# A Nanobody Against Acylphosphatase from Leptospirillum ferrooxidans

The target is acylphosphatase from Leptospirillum ferrooxidans.

Target sequence: MMSETPSGRPHFPTTAVTESIIVSGHVHGVGYRAFVLSHALRLGLWGKVRNQEDKTVLVVVSGLPDAIDQLVLELQKGPFGSRVDCVLRTSLGVAGEQSGPFVIDRDL

Starting nanobody, numbered, like the target, sequentially along the chain: QVQLQESGGGLVQAGGSLRLSCAVSGITFSIAYLYWYRQAPGKQRELVAIIDSDGFPAYADSAKGRFTISRDNTKNTVYLQMDNLKPEDTAVYYCNAELNDDEYWGQGTQVTVSS

Here is the predicted structure of the unmutated complex.
Amino acid sequence: MMSETPSGRPHFPTTAVTESIIVSGHVHGVGYRAFVLSHALRLGLWGKVRNQEDKTVLVVVSGLPDAIDQLVLELQKGPFGSRVDCVLRTSLGVAGEQSGPFVIDRDL
Amino acid sequence: QVQLQESGGGLVQAGGSLRLSCAVSGITFSIAYLYWYRQAPGKQRELVAIIDSDGFPAYADSAKGRFTISRDNTKNTVYLQMDNLKPEDTAVYYCNAELNDDEYWGQGTQVTVSS
Repeated sequence: MMSETPSGRPHFPTTAVTESIIVSGHVHGVGYRAFVLSHALRLGLWGKVRNQEDKTVLVVVSGLPDAIDQLVLELQKGPFGSRVDCVLRTSLGVAGEQSGPFVIDRDL
Repeated sequence: QVQLQESGGGLVQAGGSLRLSCAVSGITFSIAYLYWYRQAPGKQRELVAIIDSDGFPAYADSAKGRFTISRDNTKNTVYLQMDNLKPEDTAVYYCNAELNDDEYWGQGTQVTVSS
């Protein structure tokens, strides 16, 4: 179903999708996971974030594509003290049902 | 060495307000991320609110519009103002701080909302 806004641009309802996002750089020990959690909550996204053994941060995030795009803009900035070298996005298709809020996955 | 001490819990009537405080010592408070969690009987612990080192808050859906997290870096204290309380807000509320990859927990303060 397509709708239009007063600006004349089409507004397309979209289905929630899931992305796997890997962030590399100086991103461990700088509060990156808490930064991700905070922004994901503000954007109405669900999923998880964790540190990886190779010193990257993995974000598995679900929600509306526009909201995920906004999260990626914040991921590219990162929190104070970080350096973000790469944000690699992989589409995983249509999201399943939301099973809970966005969380930090600390025990992996 | 690191201590998080919650206070301000208690019994309140539905529709009422409480302000929780958590005094933090032993870490560099101004750069830490601060959290409030809660755990109701028979339920898993859940996030209520987070405030980042720049003072920007975010809230779980259950808290939006009713609860306000804030921090005072001069007192090394994080607060949770809870308004329009409901019986389902009854829980032990925990302060949590994160600095780097380390996390620290308080012992919790009981909030009981009577109908």

The structures and the verdicts on binding given here are both computed estimates of interface quality; no experiment stands behind them.

Step 1. The substitution was I50K, in the second binding loop (CDR2) of the nanobody. Ile50 is a greasy, uncharged side chain, but the starting design had no dependable modelled placement on the target, so its contacts could not be named. Were the binder to take on I50K, the predicted result would be a loss of binding. Lys50 had no reliable placement either. A plausible reason is that the position suited a hydrophobic side chain and paid a price for a positive charge. The starting design remained the running best.

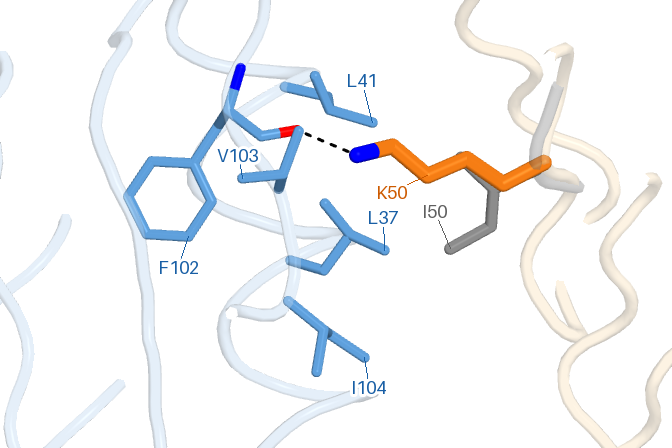
Close-up of I50K, with the old side chain in gray, the new one in orange and target residues Leu37, Leu41, Phe102, Val103 and Ile104 in blue; the old binder is laid onto the new pose. The close-ups each come from a single predicted structure, whose polar contacts are dashed; the text goes by what most predictions agree on, which may be fewer bonds.

Step 2. Y33E changed the first binding loop (CDR1), replacing a neutral aromatic residue with a negatively charged one. What Tyr33 touched in the starting design was again uncertain. The Y33E form of the binder was predicted to grip the target less tightly. The model gave Glu33 no trustworthy position, so the reason can only be inferred: glutamate lacks both the ring and the hydroxyl of tyrosine. The substitution was not carried forward.

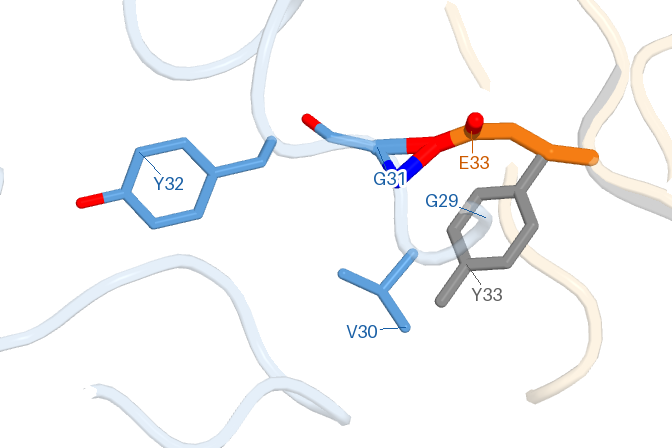
Close-up of Y33E, the old binder laid onto the new pose, with target residues Gly29, Val30, Gly31 and Tyr32.

Step 3. D101E lay in the third binding loop (CDR3). It kept the negative charge of Asp101 but lengthened the side chain by one carbon. The contacts of Asp101 could not yet be read with confidence. Predicted effect of D101E in the binder: weaker binding to the target. Glu101 did not settle into a credible pose. Since the charge was unchanged, the extra length is the likelier cause. The starting design stayed in place.

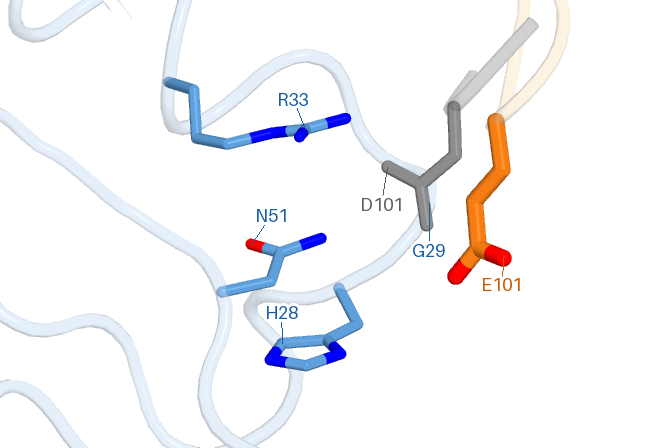
Close-up of D101E, with target residues His28, Gly29, Arg33 and Asn51.

Step 4. F56W exchanged one aromatic residue of CDR2 for a larger one. No firm contact could be assigned to Phe56 beforehand. Were the binder to take on F56W, the expected result would be a loss of binding. Trp56 brought no reliable arrangement with it. The greater bulk of tryptophan may have been hard to accommodate, though no modelled contact confirms this. The running best did not change.

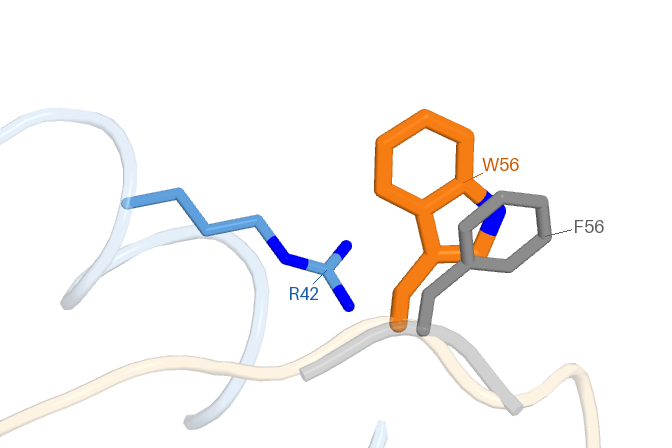
Close-up of F56W, with target residue Arg42.

Step 5. E98P, in CDR3, replaced a flexible, negatively charged side chain with a rigid, uncharged one. The partners of Glu98 in the starting design were unresolved. The E98P form of the binder was predicted to grip the target less tightly. Pro98 was not placed with any certainty. The loss of the negative charge is one possible reason, and the stiffness of proline is another. Glu98 was therefore retained.

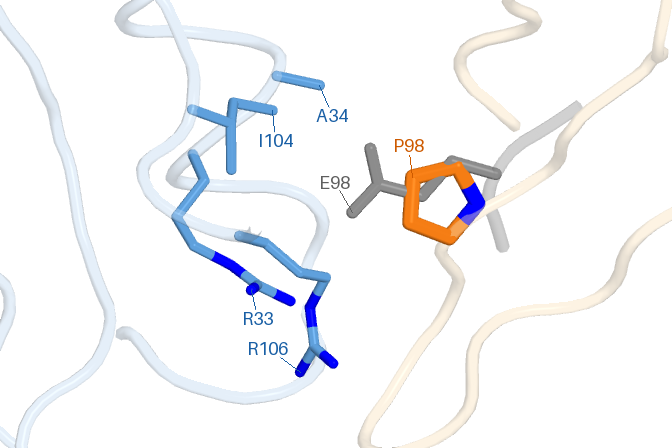
Close-up of E98P, with target residues Arg33, Ala34, Ile104 and Arg106.

Step 6. Two substitutions were made together, F56V/E98D. The first put a smaller hydrophobic residue in CDR2; the second shortened an acidic side chain in CDR3 while keeping its charge. Neither original residue had a contact that could be stated with confidence. Predicted effect of F56V/E98D in the binder: stronger binding to the target. The model now showed Val56 lying against the target's Arg42 and Asp98 against its Ala34, both on a helix. More compact side chains may have fitted better at these two places, but the pair was tested only as a pair, so the gain cannot be divided between them. This design became the running best.

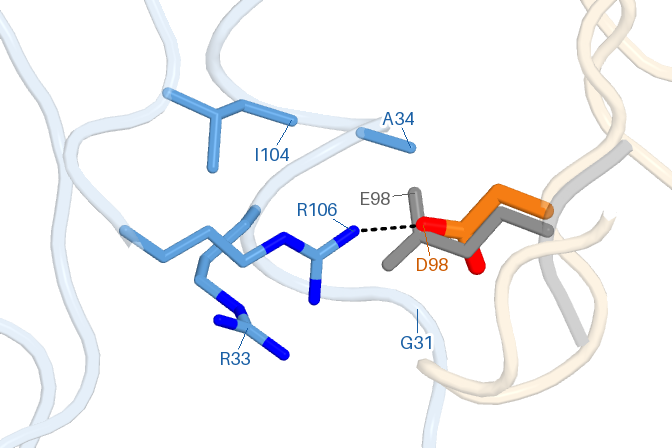
Close-up of E98D, from the double substitution F56V/E98D, with target residues Gly31, Arg33, Ala34, Ile104 and Arg106.

Step 7. D101H was made on the new running best. There, Asp101 formed a salt bridge with the target's Arg33, its side chain hydrogen-bonded to the backbone of Gly29 and Gly31, and it also lay against Gly29. Were the binder to take on D101H, the predicted result would be a large loss of binding. No convincing pose remained for His101. Histidine lacks the firm negative charge of aspartate, so it is a poor substitute opposite an arginine. Asp101 was kept.

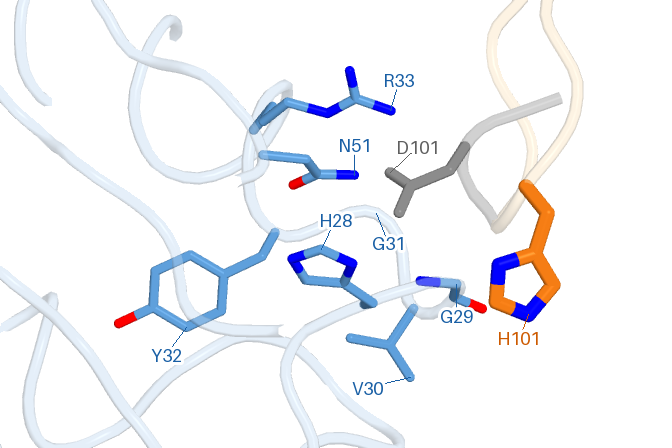
Close-up of D101H, the variant laid onto the earlier design's pose, with target residues His28, Gly29, Val30, Gly31, Tyr32, Arg33 and Asn51.

Step 8. Y33F removed a single hydroxyl group from the CDR1 tyrosine, whose side chain rested on Ala34 and Phe35 of the target helix. The Y33F form of the binder was predicted to grip the target much less tightly. Phe33 had no dependable placement. The aromatic ring was still present, so the missing hydroxyl is the natural suspect, although the modelled contacts do not show what it had been doing. Tyr33 stayed.

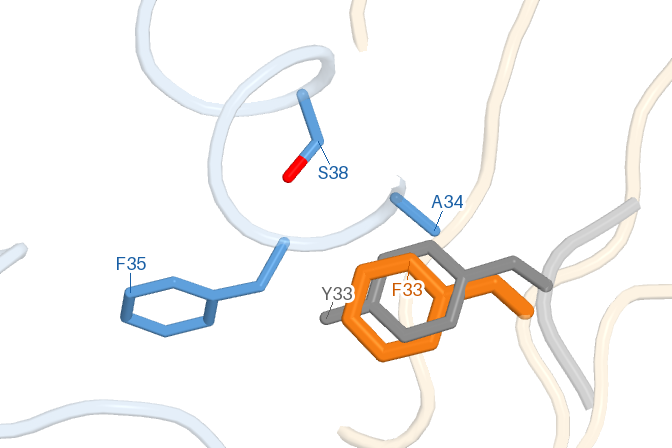
Close-up of Y33F, with target residues Ala34, Phe35 and Ser38.

Step 9. Y33W/D101E altered CDR1 and CDR3 at once. Tyr33 was in contact with Ala34 and Phe35, while Asp101 held its salt bridge to Arg33 and its hydrogen bonds to the backbone of the glycine loop. Predicted effect of Y33W/D101E in the binder: far weaker binding to the target. Neither new residue was positioned reliably. Both are bulkier than those they replaced, which may have disturbed a close fit, but the pair does not show which mattered more. The running best was unchanged.

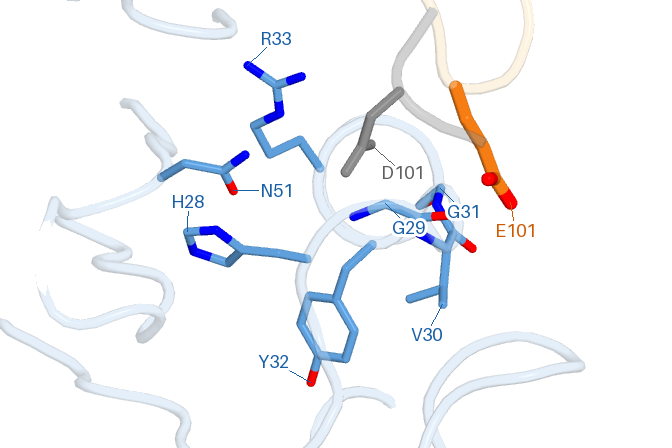
Close-up of D101E, from the double substitution Y33W/D101E, with target residues His28, Gly29, Val30, Gly31, Tyr32, Arg33 and Asn51.

Step 10. Y33F/D101Y affected the same two positions. The tyrosine's contacts with Ala34 and Phe35 were at stake, as were the aspartate's charge pairing with Arg33 and its hydrogen bonds to the backbone of Gly29 and Gly31. Were the binder to take on Y33F/D101Y, the expected result would be a large loss of binding. The model could not place Phe33 or Tyr101 securely. Y33F had already been costly by itself, and Tyr101 has no negative charge to offer Arg33; the separate share of D101Y was not shown here. Neither substitution was carried forward.

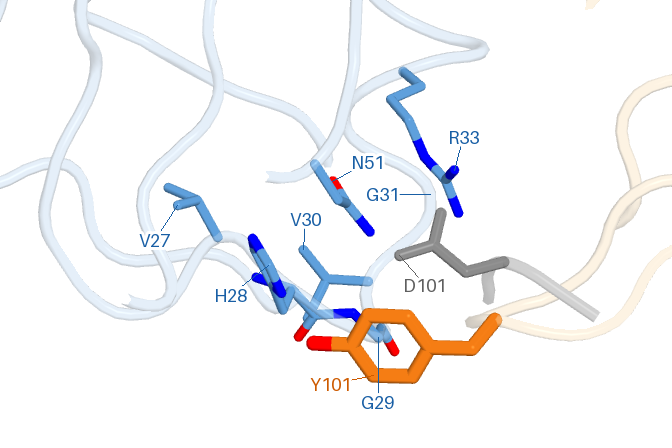
Close-up of D101Y, from the double substitution Y33F/D101Y, the variant laid onto the earlier design's pose, with target residues Val27, His28, Gly29, Val30, Gly31, Arg33 and Asn51.

Step 11. Y33W/Y35R replaced two CDR1 tyrosines. Tyr33 met Ala34 and Phe35, and Tyr35 met Leu37 on the same target helix. The Y33W/Y35R form of the binder was predicted to grip the target much less tightly. Trp33 and Arg35 both lacked a credible position. Tryptophan does not reproduce the hydroxyl of tyrosine, which may be part of the reason, but the effect of Arg35 cannot be separated from it. Both tyrosines were retained.

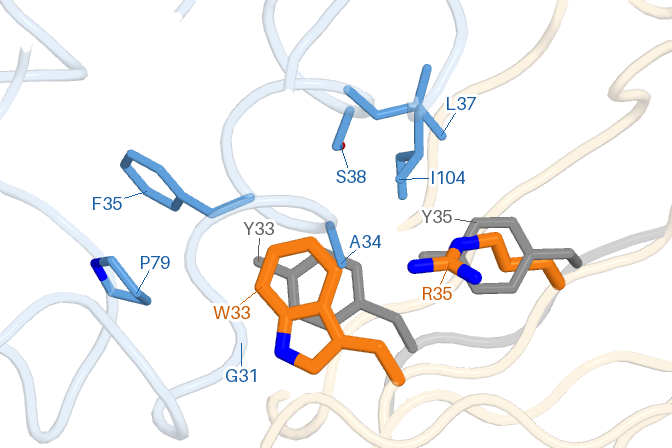
Close-up of Y33W/Y35R, with target residues Gly31, Ala34, Phe35, Leu37, Ser38, Pro79 and Ile104.

Step 12. D101E was made alone on the running best, where Asp101 paired with Arg33, bonded to the backbone of Gly29 and Gly31, and touched Gly29. Predicted effect of D101E in the binder: far weaker binding to the target. Glu101 found no reliable pose. Charge was preserved and only length was added, so the site probably needs a short acid. The result also shows that D101E was enough by itself to bring a large predicted loss, without Y33W. Asp101 remained.

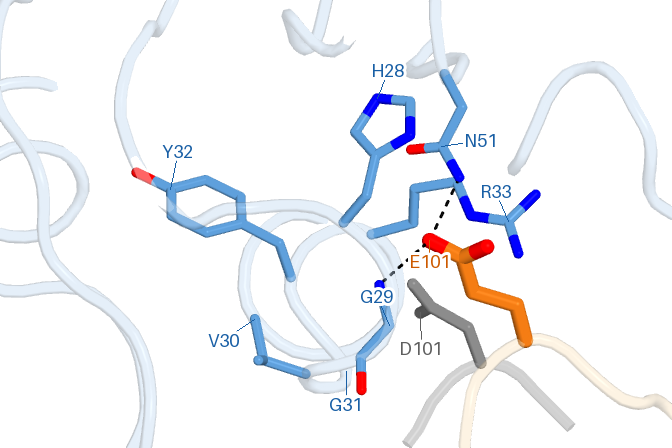
Close-up of D101E as a single substitution, with target residues His28, Gly29, Val30, Gly31, Tyr32, Arg33 and Asn51.

Step 13. Y35K exchanged an aromatic residue of CDR1 for a long, positively charged one. Tyr35 had rested against Leu37 of the target. Were the binder to take on Y35K, the predicted result would be a large improvement in binding. Lys35 came close to the target's Arg106, a meeting of like charges that would ordinarily be unfavorable, so this contact does not explain the gain. New contacts elsewhere may account for some of it: the backbone of Pro57 hydrogen-bonded to Arg42, and Asp101 touched Gly31 and reached the backbone of Tyr32 with its side chain. Y35K was carried forward into a new running best.

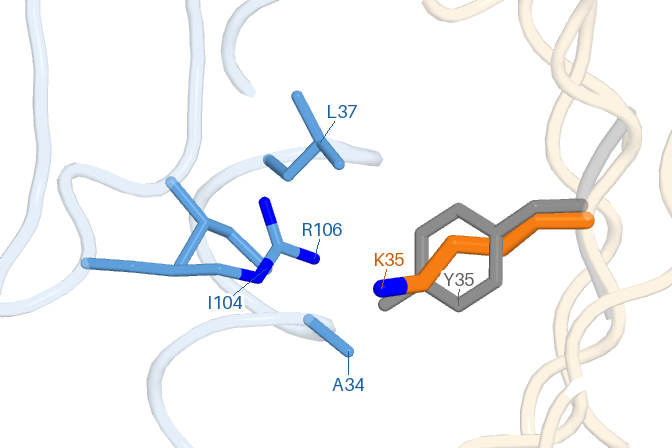
Close-up of Y35K, with target residues Ala34, Leu37, Ile104 and Arg106.

Step 14. D101Y was tried alone on this design. The side chain of Asp101 now hydrogen-bonded to the backbone of Gly29, Gly31 and Tyr32 and formed the salt bridge with Arg33, while the aspartate's own backbone also hydrogen-bonded to Arg33. The D101Y form of the binder was predicted to grip the target much less tightly. Tyr101 was left without a trustworthy placement. A bulky, neutral ring cannot replace a small negative charge beside an arginine, which probably explains the loss. The running best stood.

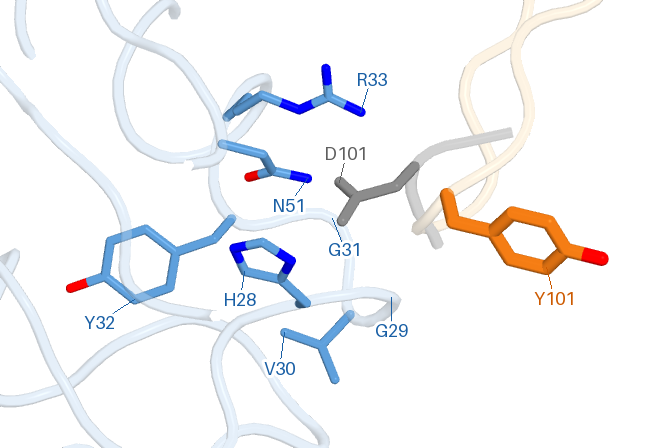
Close-up of D101Y, the variant laid onto the earlier design's pose, with target residues His28, Gly29, Val30, Gly31, Tyr32, Arg33 and Asn51.

Step 15. Y33R/D98N changed the CDR1 tyrosine, in contact with Ala34 and Phe35, and the CDR3 aspartate, in contact with Ala34. Predicted effect of Y33R/D98N in the binder: far weaker binding to the target. Arg33 and Asn98 of the binder were not confidently positioned. The pair removed an aromatic ring and a negative charge and added a positive charge, a poor exchange near a target site rich in arginine. Which substitution did the greater harm is unknown. Neither was kept.

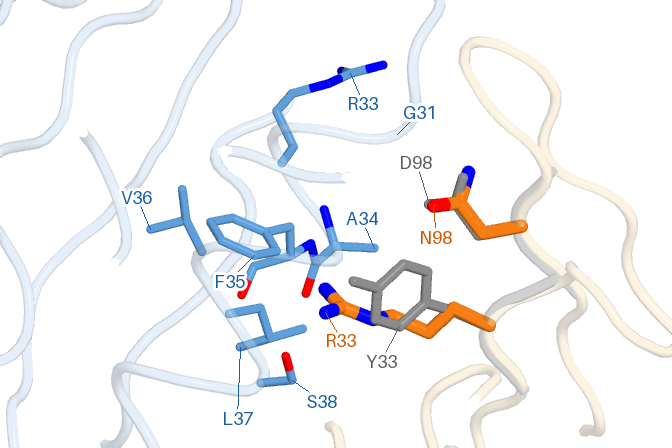
Close-up of Y33R/D98N, the variant laid onto the earlier design's pose, with target residues Gly31, Arg33, Ala34, Phe35, Val36, Leu37 and Ser38.

Step 16. E103D, in CDR3, shortened an acidic side chain by one carbon. Glu103 had formed a salt bridge with the target's Arg106. Were the binder to take on E103D, the expected result would be a large loss of binding. Asp103 kept the charge but made no lasting contact with the target. The shorter side chain probably could not maintain the pairing. Glu103 was retained.

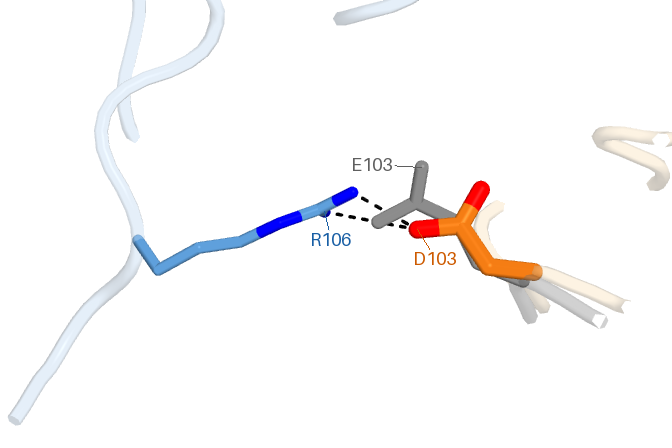
Close-up of E103D, with target residue Arg106.

Step 17. I31S replaced a hydrophobic CDR1 residue with a small polar one. Ile31 had no consistent contact with the target. The I31S form of the binder was predicted to grip the target more tightly. Ser31 made no consistent contact either, so the interface does not explain the gain; an indirect effect within the nanobody is possible but was not shown. I31S was carried forward, and the design became the running best.

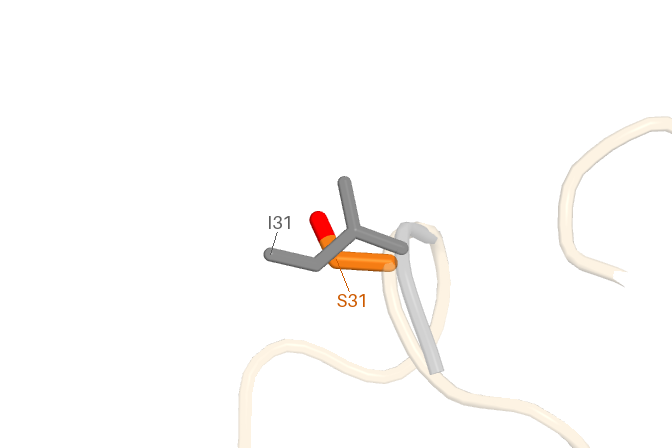
Close-up of I31S, with no target residue close enough to be drawn.

Step 18. Y33F was made again, now on the improved design, in which Tyr33 still lay against Ala34 and Phe35. Predicted effect of Y33F in the binder: far weaker binding to the target. This time Phe33 was placed, touching Ala34, Phe35 and also Ser38. Contacts elsewhere disappeared, however: the approach of Lys35 to Arg106, the hydrogen bond from Tyr37 to Arg106, and the one from the backbone of Val56 to Arg42. The ring alone was evidently not sufficient in the model, which again suggests a role for the hydroxyl. Tyr33 was kept.

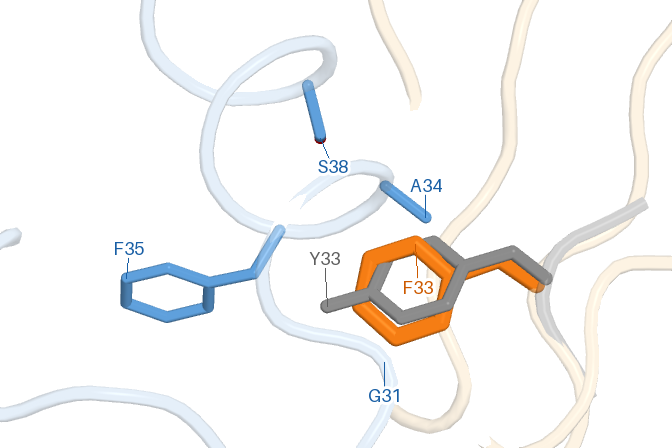
Close-up of Y33F on the later design, with target residues Gly31, Ala34, Phe35 and Ser38.

The best design overall was therefore the one reached at step 17, which carries I31S, Y35K, F56V and E98D. It was predicted to bind far better than the starting nanobody, through an interface modelled with confidence.

Final nanobody: QVQLQESGGGLVQAGGSLRLSCAVSGITFSSAYLKWYRQAPGKQRELVAIIDSDGVPAYADSAKGRFTISRDNTKNTVYLQMDNLKPEDTAVYYCNADLNDDEYWGQGTQVTVSS

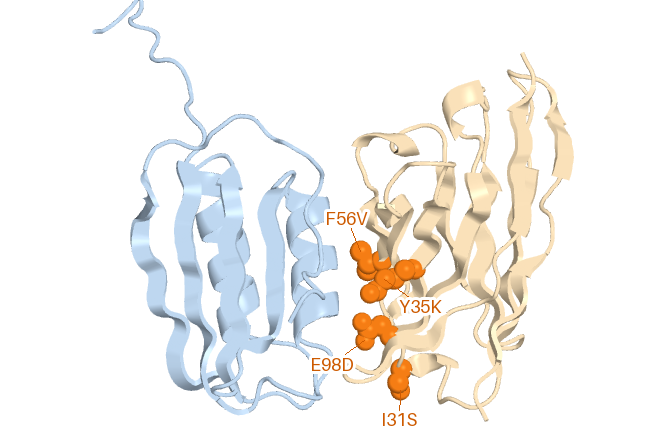
The whole final complex, with the target in pale blue, the binder in pale orange and the side chains that differ from the start as orange spheres.

What this target wants from a binder

The predictions favor a binder that answers the target's arginines with well-sized acids and covers its helix with fitted, mostly uncharged side chains. Position 101 is the clearest case. Aspartate there pairs with Arg33 and bonds to the backbone of the neighboring loop, and glutamate, histidine and tyrosine were each predicted to be worse when tried alone. At position 103 the preference is reversed: glutamate reaches Arg106, and aspartate does not. The same charge thus needs a different length at each site.

Position 33 calls for tyrosine, against Ala34 and Phe35. Phenylalanine and glutamate each failed alone in the predictions, while tryptophan and arginine failed only in company. Position 50 favors a hydrophobic residue, since isoleucine lies against Leu37 and Ser38 and lysine was predicted to be worse. At position 35, lysine was favored over tyrosine; in the final model it touches Leu37 as well as approaching Arg106, but the reason for its advantage remains open. Arginine there was never tested alone.

Valine at 56 and aspartate at 98 are favored as a pair, and their separate merits are unknown. Tryptophan at 56 and proline at 98 are best avoided. Serine at 31 is favored without an explanation from the contacts.

Other residues in the final model were never varied, so their value is inferred from contacts alone: Asp52 in a salt bridge with Arg42, Tyr37 hydrogen-bonded to Arg106, the backbone of Pro57 hydrogen-bonded to Arg42, and Leu47 and Ala58 against the helix. The predictions therefore favor leaving these in place, keeping each acid at its proper length, and avoiding bulk or lost charge at position 101.